User: The target is the molybdopterin synthase sulfur carrier subunit from Dacini.

Target sequence: MSCVAEDNLVEVKVLFFAKAREISGLSSTTFITEQHIHVSKLLNQICQKFAVDSIRDSCVIAINECYCDNLVNLQEGDEVAIIPAISGG

Starting minibinder: HHHQRRQQRKEDLEEIRAYINRILDKRGLEISKKELNKLFDRVLEGGKVSLKEIEEFEKNLLEEMKRKGISEDQMAKLLYLIVVIVVYALQQ

Advisor: All structures and binding outcomes here are computed, not measured.

User: Binder Q8 touches target E22, I16 touches target F17 and I86, and R22 forms salt bridges with target E65 and E79. Are Q8H, I16V and R22S together tolerated without loss of affinity?

Advisor: No, predicted affinity falls. H8 hydrogen-bonds to target E22, but the shorter V16 loses F17 and S22 loses the salt bridges. Either loss could be responsible.

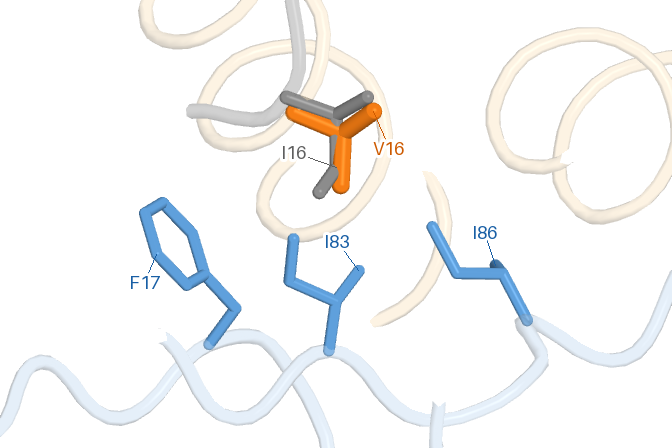
I16V near target F17, I83 and I86, with the old side chain gray, the new orange and target residues blue. Here and below, any dashes link polar atoms that lie close in one sampled model; the text follows the consensus of the predictions, so the two can differ.

User: I only have budget for improvements. Does R5H with Q8G and Y88H qualify? Binder R5 and Q8 contact target E22, while Y88 rests on target V60, P84 and A85.

Advisor: It doesn't; predicted binding is about flat. H5 and G8 disengage, and H88 keeps only target A85. Relieving R5's repulsion with target K19 may offset this.

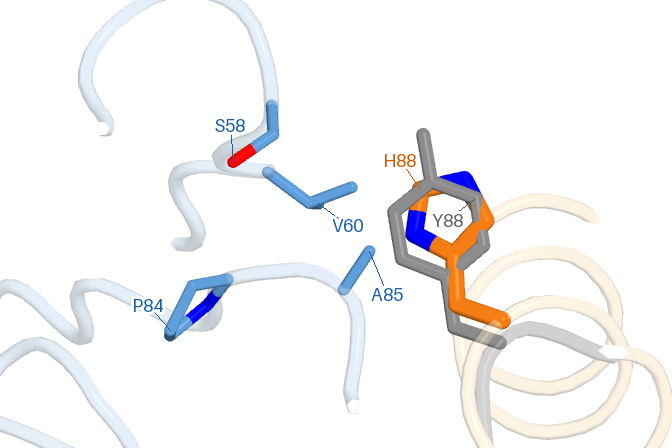
Y88H near target V60, P84 and A85.

User: Binder Y19 lies against target F17, E65, A81 and I83. Is Y19V likely to make the binder stickier?

Advisor: No, it is predicted to be far less sticky, with no reliable bound arrangement. Valine probably cannot span this largely nonpolar patch.

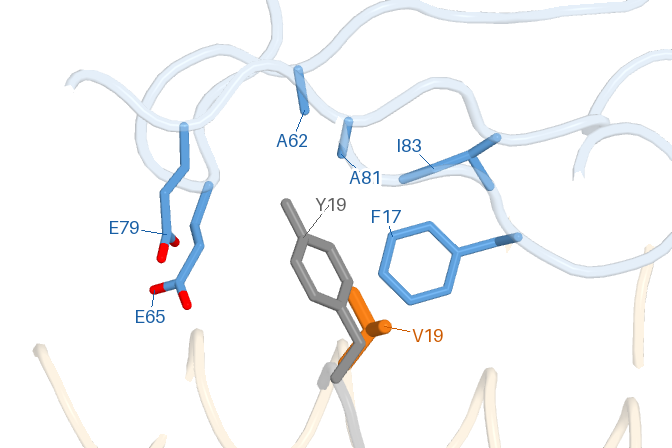
Y19V near target F17, E65, A81 and I83.

User: Is Y19H tolerated at that patch, alongside L78F, where the binder's leucine grazes target E65?

Advisor: No, predicted affinity drops sharply, and the binder's placement is uncertain. The smaller, polar histidine may replace tyrosine poorly, though L78F could contribute.

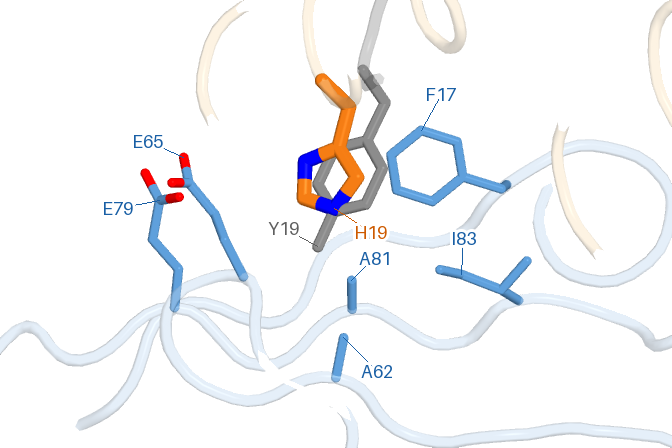
Y19H near target F17, A81 and I83.

User: Binder K26 and R27 both form salt bridges with target E65. Does K26R with R27E earn a place in my budget?

Advisor: It doesn't; computed binding falls steeply. R26 keeps its bridge, but E27 loses contact, and other first-helix contacts loosen. An acid near target E65 is plausibly repelled.

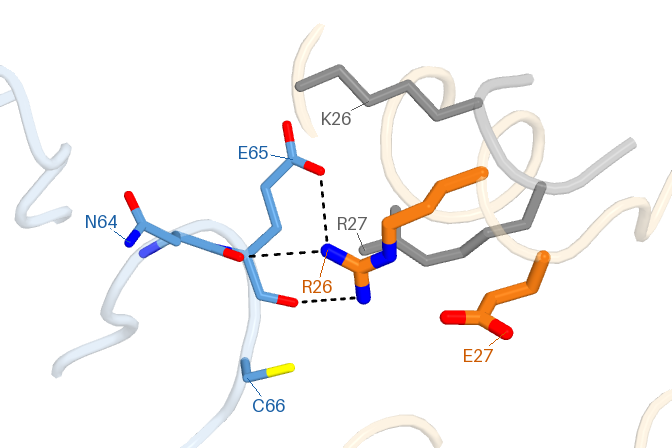
K26R and R27E near target N64, E65 and C66.

User: Binder D12 touches target A18 and I86 and pairs with R21, close to the like-charged E22. Would D12S be stickier?

Advisor: No, it is modelled as less sticky. S12 retains only target A18, apparently giving up the salt bridge without adding packing.

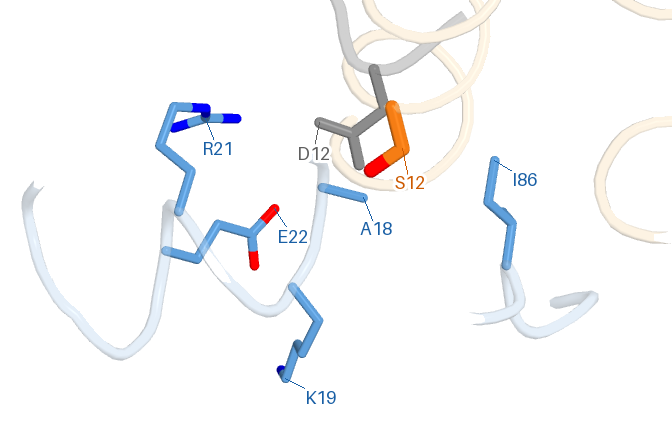
D12S near target A18, R21 and I86.

User: Is K26R alone tolerated, given that lysine's bridge to target E65?

Advisor: Yes, and predicted affinity even improves, making this candidate the current lead. Contacts are unchanged, though arginine's broader charged group may suit the acid better. This points to R27E as the earlier problem.

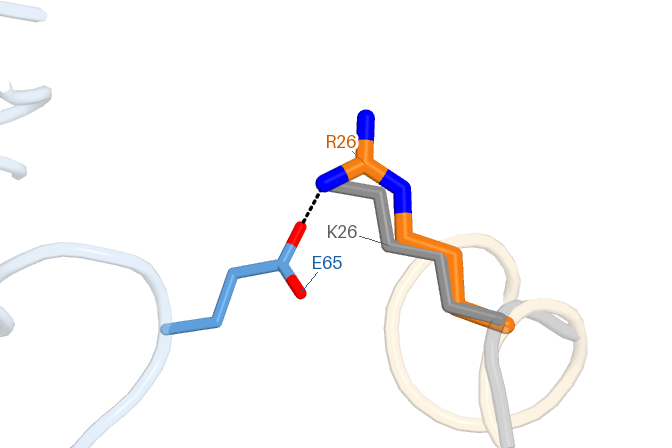
K26R beside target E65.

User: Does D12Y with Y80K qualify as an improvement? Binder D12 pairs with target R21, and Y80 leans on target Y67.

Advisor: It qualifies; predicted binding rises, and both substitutions join the current lead. Y12 covers target A18, K19 and I86 and hydrogen-bonds to E22, while K80 still meets Y67. Trading repulsion for packing and a hydrogen bond may help, but neither substitution is isolated.

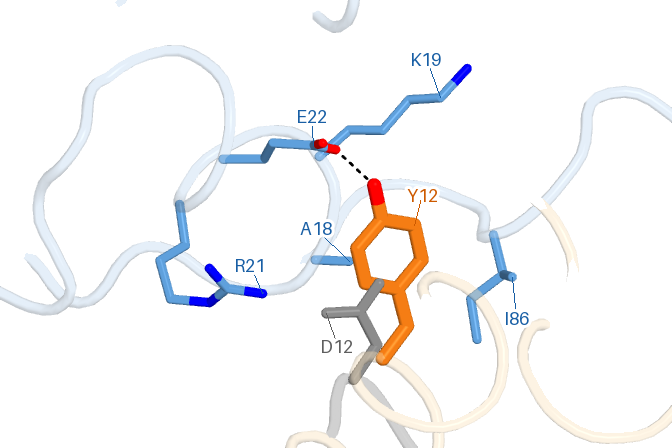
D12Y near target A18, K19, E22 and I86.

User: Binder K77 touches target C66, and Y88 touches target V60 and A85. Are K77R and Y88K likely to add stickiness?

Advisor: No, the prediction is far less sticky. R77 keeps target C66, K88 keeps only V60, and binder Q8 and Y12 lose their hydrogen bonds to target E22. The binder may shift, through either substitution.

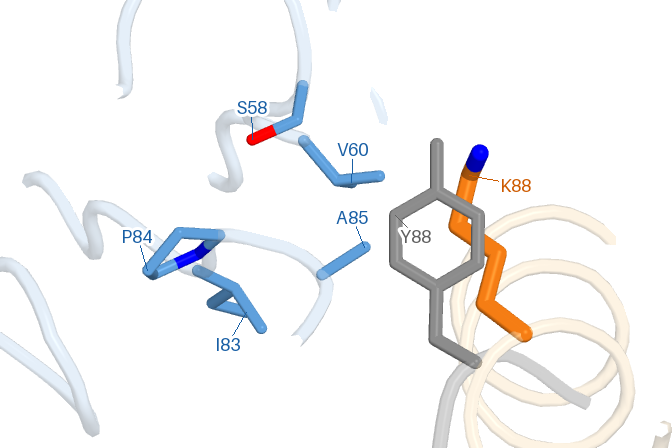
Y88K near target V60 and A85.

User: Binder Y12 contacts target A18, K19, E22 and I86, whereas Q91 has no lasting partner. Is Y12D with Q91L tolerated?

Advisor: No, computed affinity declines. D12 regains target R21 but loses K19 and I86 and again faces E22's negative charge. L91 stays unengaged, so position 12 is the likelier cause.

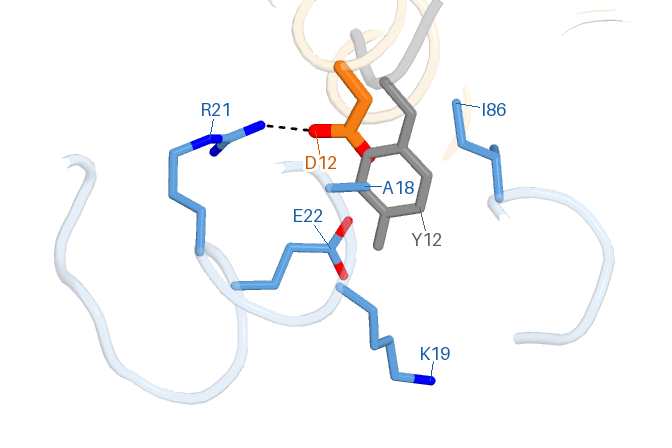
Y12D near target A18, R21 and E22.

User: Do Y12H, R26Y and K77V merit my budget? The old residues' partners include target E22, E65 and C66, respectively.

Advisor: They don't; predicted binding is much weaker. H12 still bonds to target E22 and V77 still meets C66, but Y26 and binder R27 both let go of E65. Losing that charge pairing probably matters.

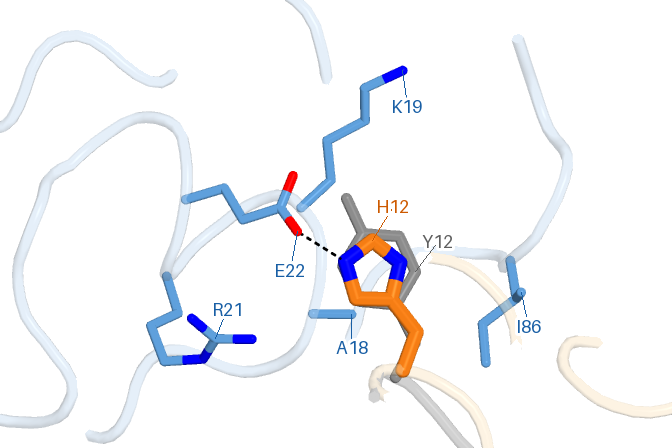
Y12H near target A18, E22 and I86.

User: Binder E15 pairs with target R21 and bonds to A18's backbone, I23 touches target E65, and K77 touches target C66. Would E15R, I23V and K77R make it stickier?

Advisor: No, expect it to be far less sticky. No dependable complex emerges. R15 may repel target R21, although K77R also appeared in an earlier poor candidate.

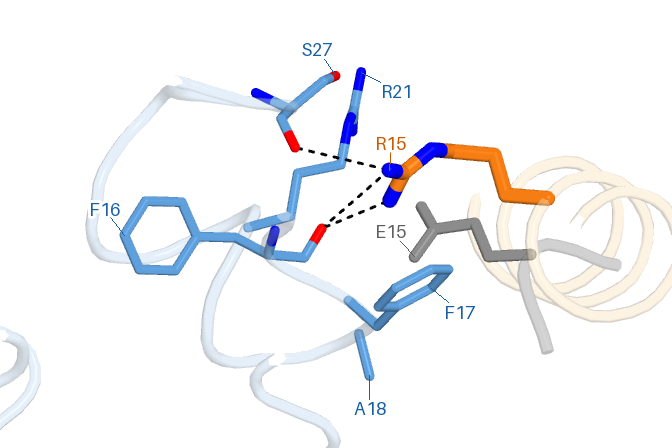
E15R near target F17, A18 and R21.

User: Are Q8N, L81W and A89M tolerated? Binder Q8 bonds to target E22, L81 nestles among target A62, E65, C66 and Y67, and A89 brushes target I86.

Advisor: No, modelled affinity falls greatly. N8 loses its hydrogen bond, yet W81 adds target V60, I61 and I83 while leaving C66, and M89 reaches I86. These contacts don't readily explain the drop; tryptophan may be too bulky.

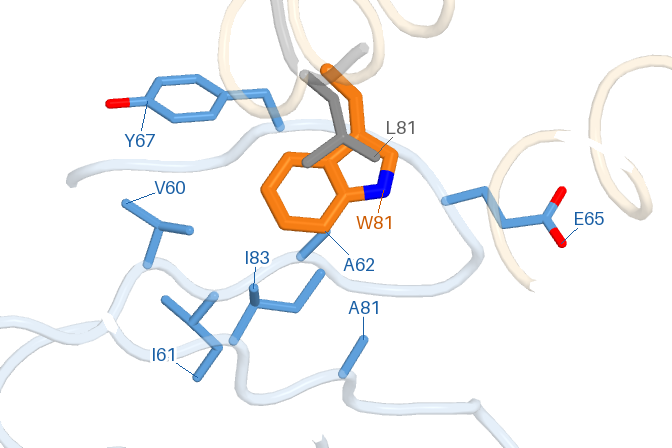
L81W near target V60, A62, Y67 and I83.

User: Binder L78 and V84 only skim target E65 and V60, respectively, and Y88 meets target V60 and A85. Do L78I, V84L and Y88K make the budget?

Advisor: They do; predicted binding goes up, and this becomes the current lead. I78 stays peripheral, L84 presses against target V60 and Y67, and K88 keeps V60. The longer leucine plausibly fills a gap, though credit can't be separated. Y88K evidently can be accommodated in this combination.

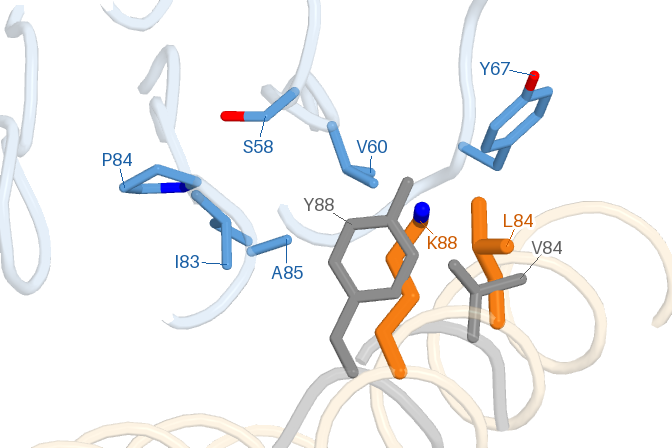
Y88K and V84L near target V60, Y67 and A85.

User: Binder E15 pairs with target R21, R26 with target E65, and L81 sits by target A62 and Y67. Is a candidate with E15N, R26K and L81M likely stickier?

Advisor: No, it is predicted to be much less sticky, without a trustworthy placement. Neutralizing position 15 and undoing K26R could both hurt; methionine's part is unclear.

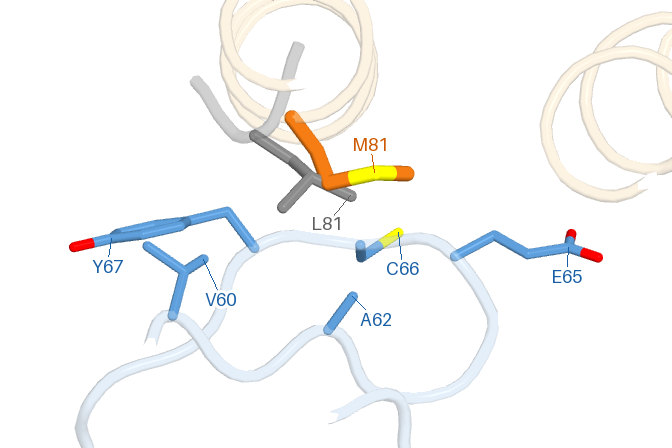
L81M near target A62, E65, C66 and Y67.

User: Binder H2, I31 and E53 have no persistent target contacts. Are H2N, I31A and E53D tolerated?

Advisor: Yes, predicted affinity even improves, so all enter the current lead. None engages the target, leaving no direct explanation. Elsewhere, binder R9 gains target G88 and L13 gains I86, suggesting an indirect adjustment.

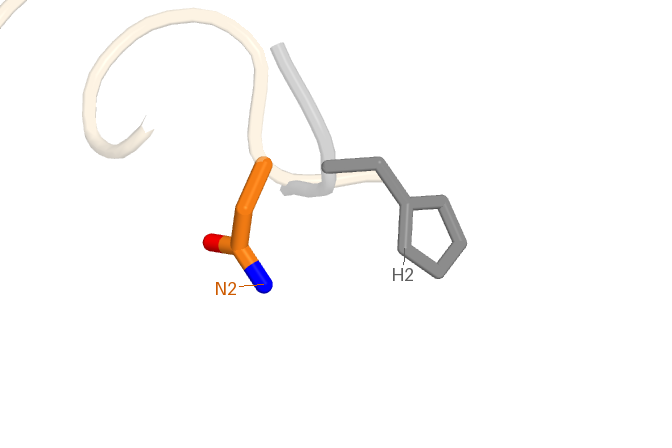
H2N, with no target residue close enough to draw.

User: Binder Y12 hydrogen-bonds to target E22, and E15 to target A18's backbone while pairing with R21. Does Y12F with E15P qualify for funding?

Advisor: It doesn't; computed binding goes down. F12 touches target A18 and E22, and P15 touches F17 and R21, but those polar interactions vanish, which probably costs binding. Proline may also distort the helix.

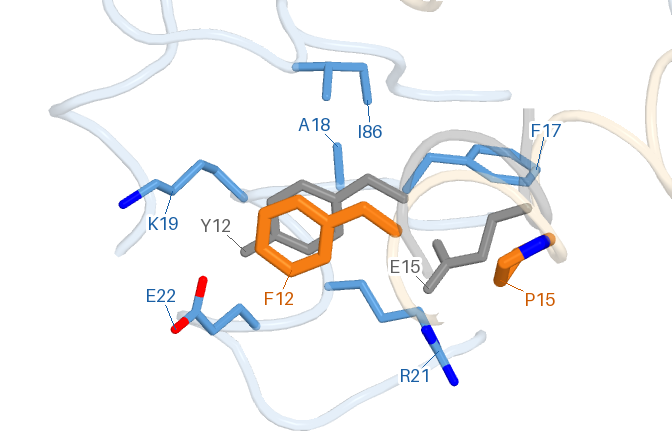
Y12F and E15P near target F17, A18, R21 and E22.

User: Which design comes out best, and what does this target want?

Advisor: The best carries H2N, D12Y, K26R, I31A, E53D, L78I, Y80K, V84L and Y88K. It is predicted to bind far better than the start, with a confidently modelled interface.

Its sequence: HNHQRRQQRKEYLEEIRAYINRILDRRGLEASKKELNKLFDRVLEGGKVSLKDIEEFEKNLLEEMKRKGISEDQMAKILKLIVLIVVKALQQ

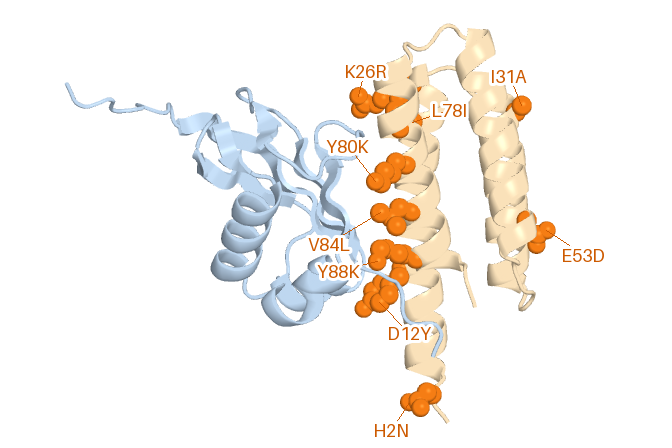
The final complex, with the target pale blue, the binder pale orange and substituted side chains as orange spheres.

The predictions favor an interface carried by the binder's first and fourth helices. On the first, they favor tyrosine at 19 over target F17, A81 and I83, tyrosine at 12 for packing and bonding to target E22, and glutamate at 15 opposite target R21. Arginines at 22, 26 and 27 complement target E65. On the fourth, they favor medium-sized nonpolar side chains, with L81 and L84 covering target V60, A62 and Y67, while lysine is acceptable at 80 and 88.

They disfavor shrinking Y19, serine at 12, and removing positive charge around target E65. Replacing E15, enlarging L81 and introducing K77R also look risky, though that evidence comes only from combined substitutions.